A glutamate, projecting from a strand between two leucines, marked the site addressed by a 77-residue minibinder on a DUF4377 domain-containing protein from Alteromonadales. All complexes described here were modelled, and effects on binding were inferred from the computed interfaces rather than measured.

Target sequence: MHTRIVLLLITSFLIISCDDDNNTSSLETKTLASYKRPCVGVSQQLCFITQDGDVDSYLYDSIEGFDFVWGHTYQLSLKVTKVIDPPADASSIKYSIENIISDIEDPFNTSYEYELVELLDWTFTKESGVYYFLGQPFECQTDVDCDGLVNLNNSGGLVNLTFEYIGNGQITLVQWN

Starting binder sequence: QKIKLRDITPEDMERLMEQFLERIRFAKRQGDDEAVEQIIERFRRILEEYARENGEDEEGIGELIELLMEEVEEILQ

In silico complex, binder last:
Amino acid sequence: MHTRIVLLLITSFLIISCDDDNNTSSLETKTLASYKRPCVGVSQQLCFITQDGDVDSYLYDSIEGFDFVWGHTYQLSLKVTKVIDPPADASSIKYSIENIISDIEDPFNTSYEYELVELLDWTFTKESGVYYFLGQPFECQTDVDCDGLVNLNNSGGLVNLTFEYIGNGQITLVQWN
Amino acid sequence: QKIKLRDITPEDMERLMEQFLERIRFAKRQGDDEAVEQIIERFRRILEEYARENGEDEEGIGELIELLMEEVEEILQ
């Protein structure tokens, strides 16, 4: 009787499937921080920050079908497709959303700090009364000189920034210098 | 209100150098030699201005640029 129990356990391990190494696409799990960071790929942009244990990394690529909301930490299942013979300047990898595994919102007043940010051609803009930080809309806290910041855009200068989370995917600039 | 270069600490300047080195690595991976040259020149000017505003003479400025170029050459190998 005991000998058959051991054989059943051995046969259970043989059912585990192997990876398909000929696949041009695969599934990956990634954790995204609740914030983006300025980075320079082809141009200055906001990069996703992937978190793998204690290691943070920039992700320059977009994620097709995924709408990032600031202040939310995501765990995603992504379809990763290798692009054969990509055009010049195009990424050899394409990410698309398969599933949102978890979505955890930051507390109100969570702080996002950025040091030594270059003021390049679109770092800070104002369009139709709305302020943008590399395409991210932000509110301007009372007594913060956000128009002065926009006027310094494209100067090649450096600034430190502090944003705070104010809920619903929205951030406010609370200090810059 | 923007940061004055003379007020940047050596630690902050090192962080800024790391940001520029990463830009160079990205441009190198893309095979964009013109971007590599432009990024190097941009940071070289920042570092020179920083050094001058902190009272470095031409010898001290030259030493800082030499250290930068050693880091850049290691990336471009």
């Amino acid at each position: 009787m005991h000998t058959r129990i051991v054989l059943l356990l051995i046969t259970s391990f043989l059912i585990i499937s192997c990876d398909d190494d000929n696949n041009t696409s695969s599934l990956e799990t990634k954790t995204l921080a609740s914030y983006k960071r300025p980075c320079v790929g082809v141009s200055q942009q906001l990069c996703f920050i992937t978190q793998d244990g204690d290691v943070d990394s920039y992700l320059y690529d977009s994620i097709e079908g995924f709408d990032f909301v600031w202040g939310h930490t995501y765990q995603l299942s992504l379809k990763v497709t290798k692009v054969i013979d990509p055009p010049a300047d195009a990424s050899s990898i394409k990410y698309s959303i398969e599933n949102i595994i978890s979505d955890i919102e930051d507390p109100f007043n969570t702080s996002y700090e950025y040091e030594l940010v270059e003021l390049l051609d679109w770092t800070f803009t104002k369009e139709s009364g709305v302020y943008y930080f590399l395409g991210q809309p932000f509110e301007c806290q009372t007594d913060v000189d956000c128009d002065g910041l926009v006027n310094l855009n494209n100067s090649g200068g450096l600034v430190n920034l502090t944003f705070e989370y104010i809920g619903n995917g929205q951030i406010t600039l609370v200090q810059w210098n | 209100q923007k940061i004055k270069l003379r007020d940047i600490t050596p630690e902050d300047m090192e962080r800024l150098m790391e940001q520029f080195l990463e830009r160079i690595r990205f441009a190198k991976r893309q095979g964009d030699d013109e971007a590599v040259e432009q990024i190097i020149e941009r940071f070289r000017r920042i570092l020179e201005e920083y050094a001058r505003e902190n009272g470095e003479d031409e010898e001290g400025i030259g030493e800082l640029i030499e250290l930068l170029m050693e880091e850049v050459e290691e990336i471009l190998q």

In the starting model, the binder's N-terminal loop paired with a target strand through a backbone hydrogen bond from I3 to target L158. Binder helix 1 crossed target L116, E118, V40 and Y60, while binder R23 and R42 formed salt bridges with that glutamate, E118. Each trial made substitutions in the baseline, the best binder up to that point.

Trial 1 combined F20H, F26W and Q30H and underperformed in silico. In helix 1, F20 had rested against target E118, F26 against target G41 and Y60, and Q30 had only grazed target D89. The variant could not be placed reliably, so its contacts offered no explanation.

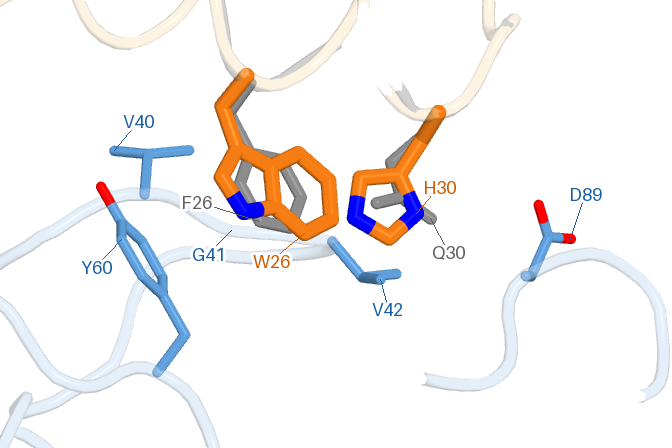
F26W and Q30H overlaid near target V40, G41, V42, Y60 and D89, with old side chains gray, new ones orange and target residues blue. Each close-up shows one of several predicted models, with close polar atoms joined by dashes; the discussion ignores those that don't recur across predictions.

With Q1L, F20M and R23L in trial 2, predicted affinity was much lower. Q1 had been peripheral, but F20 and R23 had both engaged target E118, and R23 also lay against target V40. Leucine cannot form a salt bridge, a plausible cost, although no dependable binding mode emerged to test this.

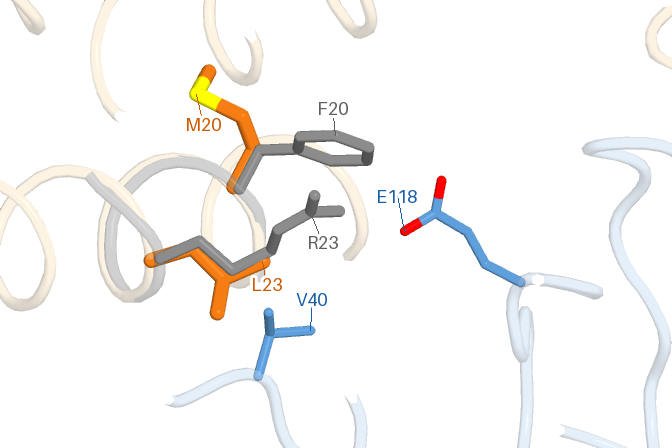
R23L and F20M overlaid near target V40 and E118.

Trial 3, comprising Q1L, E22R and R42K, left predicted affinity essentially unchanged. L1 settled against target L152, W176 and N177, and R22 newly hydrogen-bonded to the target V40 backbone. K42 retained the salt bridge to target E118 and the hydrogen bond to the G156 backbone. However, the binder shifted, losing the I3 strand pairing and the F26 contact with target Y60, so gains and losses may have cancelled. The baseline was kept.

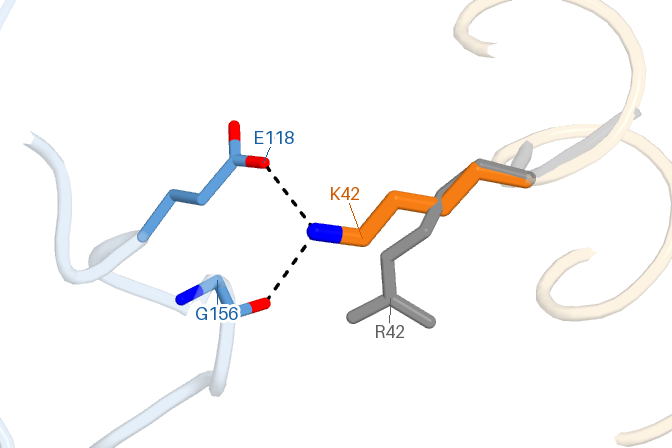
R42K beside target E118 and G156, with the old binder overlaid on the new pose.

In trial 4, Q19R alone produced a predicted gain. The helix 1 glutamine had scarcely reached target E115 and L116, whereas arginine hydrogen-bonded to the backbone of both. Its longer reach and multiple donors probably suited the carbonyls of this acidic strand. The variant became the baseline.

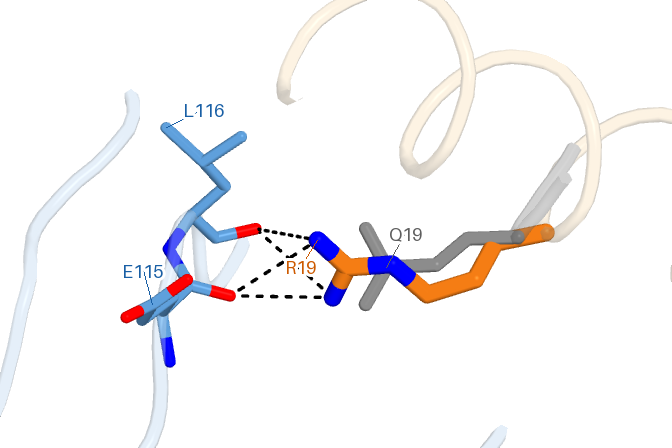
Q19R beside target E115 and L116.

Q1F, in trial 5, produced a predicted loss. Glutamine had brushed target W176 and N177, while phenylalanine lay on target G157. This added packing did not account for the result.

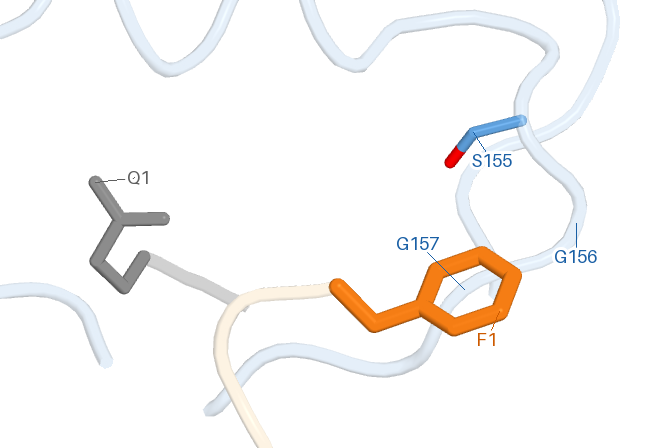
Q1F near target S155, G156 and G157, with the old binder overlaid on the new pose.

Trial 6 introduced L16R, F20N and Q30T and underperformed heavily in silico. L16 had packed against target L116 and F20 against target E118, with Q30 at the margin. Making both hydrophobic residues polar may have undermined the binding face of helix 1, but the new placement was too uncertain to interpret.

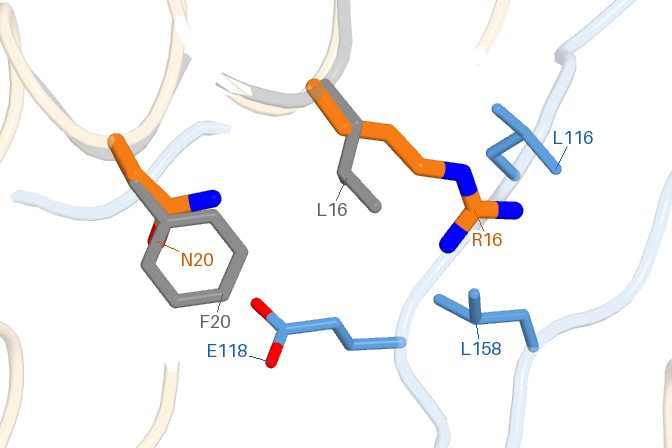
L16R and F20N overlaid near target L116, E118 and L158.

For F26L, Q38K and R44N in trial 7, predicted affinity was lower. Leucine only skimmed the target G41 and Y60 surface that phenylalanine had covered. Positions 38 and 44, in helix 2, made no stable target contact before or after. Reduced packing was the visible difference, although its effect was not isolated.

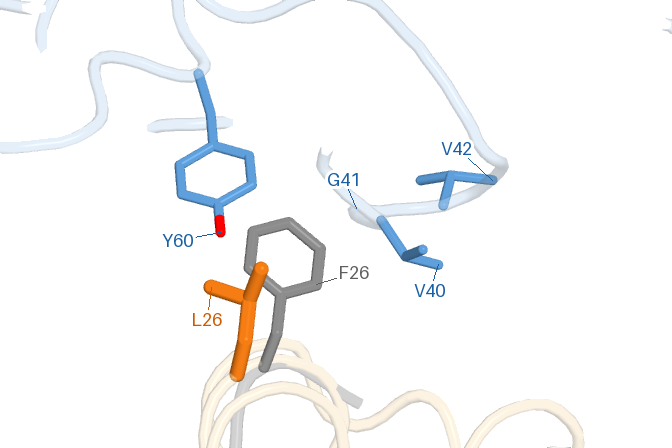
F26L beside target V40, G41, V42 and Y60.

Trial 8 tested I3M, which underperformed in silico. Isoleucine had packed along target L158, V159 and N160 while its backbone paired with L158. Methionine lost these interactions and lay against target L116 instead, suggesting that a flexible, unbranched side chain held the loop less well.

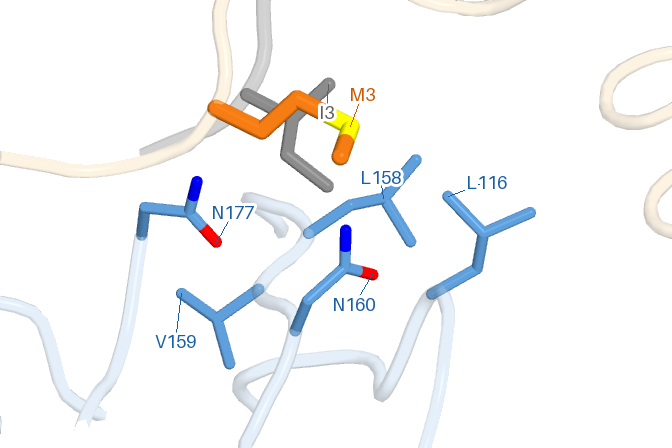
I3M near target L116, L158, V159, N160 and N177.

I3L, in trial 9, gave a predicted loss. Leucine preserved the backbone hydrogen bond to target L158 but not the packing along L158, V159 and N160. With the methionine result, this suggested a preference for β-branching, which favors extended backbones and keeps bulk close to the main chain.

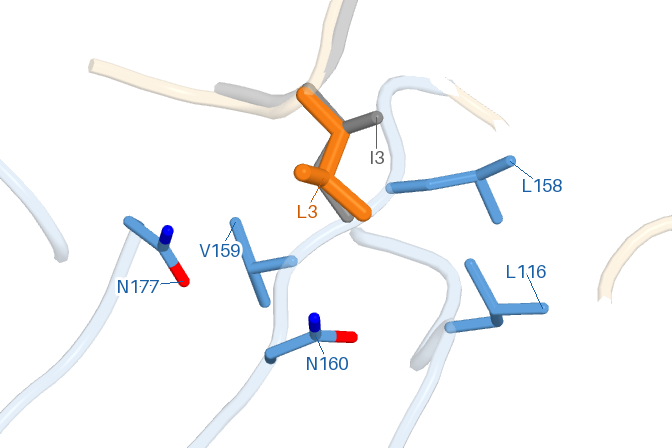
I3L near target L116, L158, V159, N160 and N177.

Trial 10 combined K2S, I3M and R23L, and the predicted loss was large. No trustworthy arrangement was obtained. The substitutions shortened a side chain that had lain on target L152, replaced the isoleucine on the target strand and removed a salt bridge to target E118. I3M had been unfavorable alone, but the other contributions could not be separated.

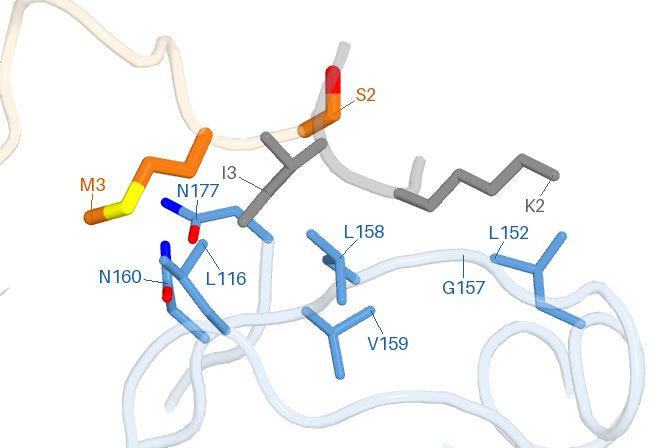
I3M and K2S near target L116, L152, G157 to N160, and N177.

Trial 11, with K2L, D12Q and E56P, outperformed the baseline in silico. L2 packed on target G157 as well as L152, a nonpolar patch plausibly better suited to leucine than lysine. D12 had placed a negative charge near target E115, whereas neutral Q12 hydrogen-bonded to it. Position 56 stayed away from the target, and binder Q1 and I3 gained contacts with target N177. Better packing and relief of repulsion could each have contributed, and all three substitutions were carried forward.

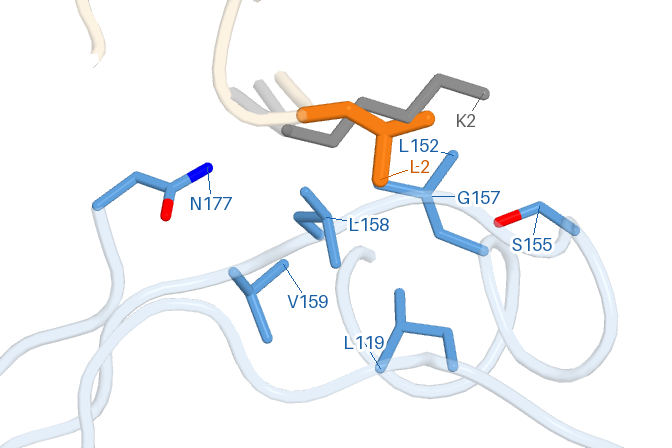
K2L among target L119, L152, S155, G157, L158, V159 and N177.

Predicted affinity was higher with Q1S, I3V and L5M in trial 12. Valine, also β-branched, kept the strand pairing and the packing on target L116, L158 and V159, but no longer reached N160 or N177. S1 lacked the hydrogen bond of Q1 to target N177, and position 5 still only grazed target L158. These reduced contacts left the improvement unexplained. The variant became the baseline.

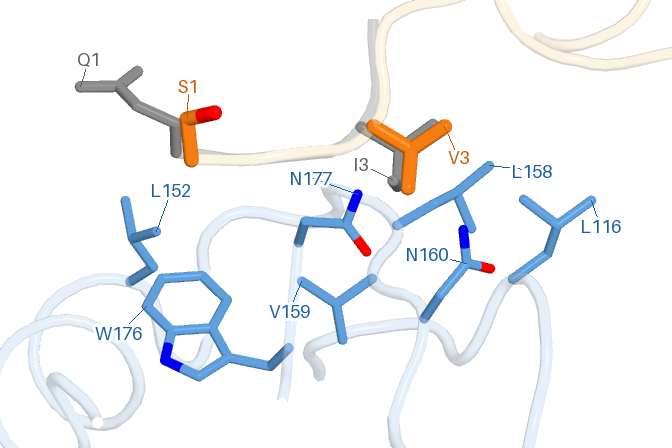
I3V and Q1S near target L116, L152, L158 to N160, W176 and N177.

In trial 13, T9S, F26I and E59V made no appreciable difference in silico. I26 kept target Y60 but lost G41 and V42, and binder E22 lost its hydrogen bond to Y60. Loop positions 9 and 59 remained outside the interface. An aromatic ring at position 26 therefore seemed dispensable in this combination, but the baseline was retained.

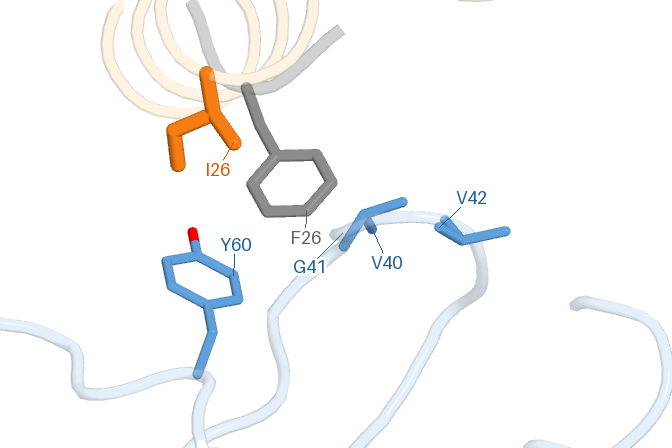
F26I beside target V40, G41, V42 and Y60.

Trial 14 joined I8V, F20N and F26I, with a large predicted loss. V8 fell short of target L116, N20 hardly met target E118, and I26 lay on target Y58 and Y60. The binder shifted, losing hydrogen bonds from E22 to target Y60 and from R42 to target G156. Because F26I had been tolerated in trial 13, the reduced packing at positions 8 and 20 was the likelier cause.

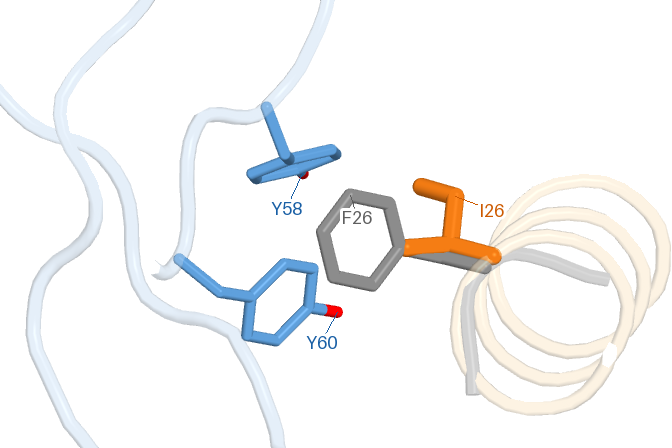
F26I beside target Y58 and Y60, with the old binder overlaid on the new pose.

V3I, F26I and Y50A underperformed in silico in trial 15. I3 regained target N160 and N177, while I26 again gave up target G41 and V42 and the binder's E22 hydrogen bond disappeared. Position 50 had no stable target contact, so any cost of truncating this helix 2 tyrosine would presumably have arisen within the binder.

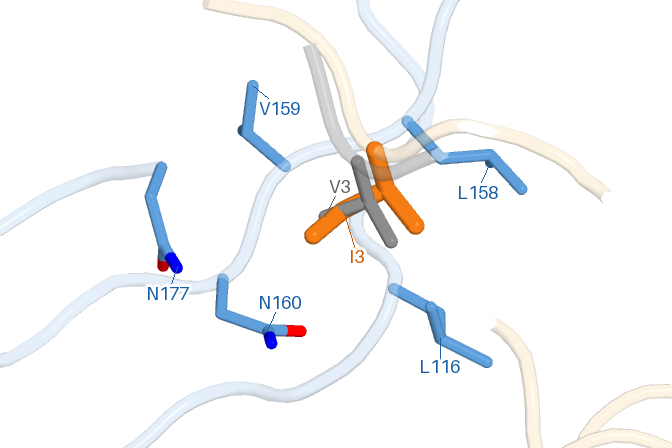
V3I near target L116, L158, V159, N160 and N177.

With V3I, E18D and L67E in trial 16, predicted affinity stayed about level. Isoleucine again extended to target N160 and N177, and helical positions 18 and 67 remained clear of the target. Valine and isoleucine thus appeared roughly interchangeable at position 3. The baseline was unchanged.

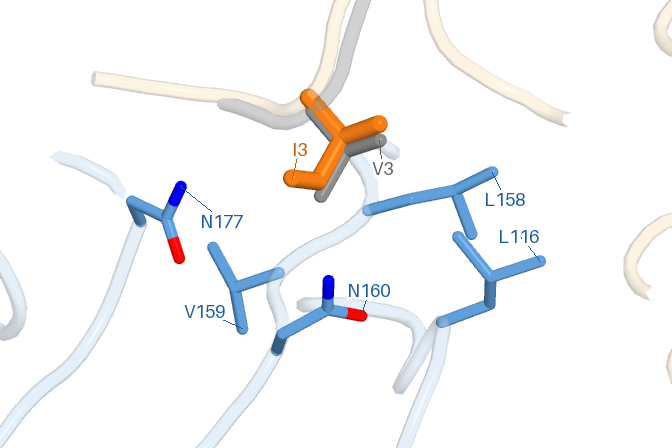
V3I beside target L116, L158 to N160, and N177.

Trial 17 brought L2Y, F20I and F26Y together and gave a predicted loss. Y2 covered target L152 and G157 as leucine had, but I20 made only marginal contact with target E118. Y26 kept target G41 and Y60 while losing V42, and binder E22 no longer hydrogen-bonded to Y60. Poorer packing along helix 1 may have been responsible.

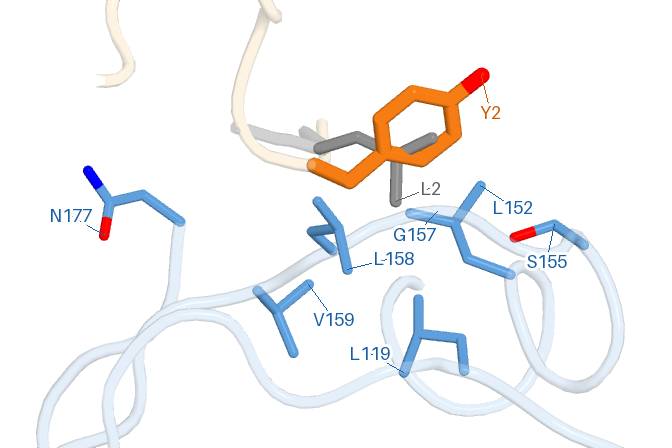
L2Y among target L119, L152, S155, G157, L158, V159 and N177.

The best design overall came from trial 12 and carried Q1S, K2L, I3V, L5M, D12Q, Q19R and E56P. It far outperformed the starting binder in silico, with a confidently modelled interface.

Final binder sequence: SLVKMRDITPEQMERLMERFLERIRFAKRQGDDEAVEQIIERFRRILEEYARENGPDEEGIGELIELLMEEVEEILQ

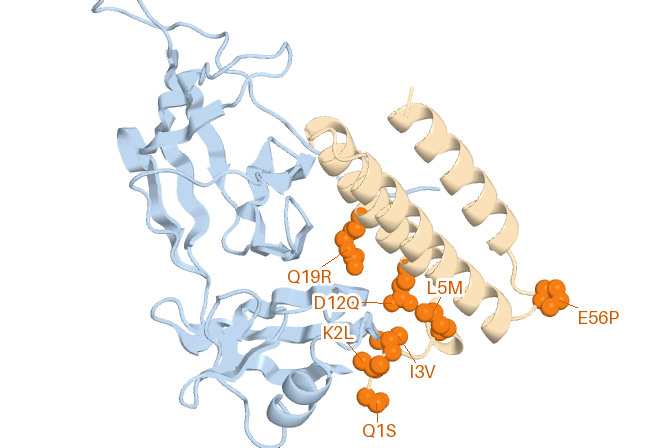
The final complex, with the target pale blue, the binder pale orange and side chains that differed from the start as orange spheres.

Overall, the predictions favored a binder that paired its N-terminal loop with target L158, using valine or isoleucine at position 3 and leucine at position 2 against target L152 and G157. Binder I8 and L16 supplied hydrophobic cover for target L116. The acidic strand was best met by positive side chains: binder R15 at target E115, R19 at the backbone of E115 and L116, and R23 and R42 at E118, with lysine apparently tolerated at position 42. Binder F20 packed on target E118, while F26 covered target G41, V42 and Y60, with binder E22 hydrogen-bonding to Y60.

The predictions disfavored phenylalanine at binder position 1 and methionine or leucine at position 3, each tested alone. Every variant replacing F20 or R23 also underperformed in silico, though always alongside other substitutions. On similarly combined evidence, they argued against an acidic side chain near target E115 and against smaller or polar residues over target L116.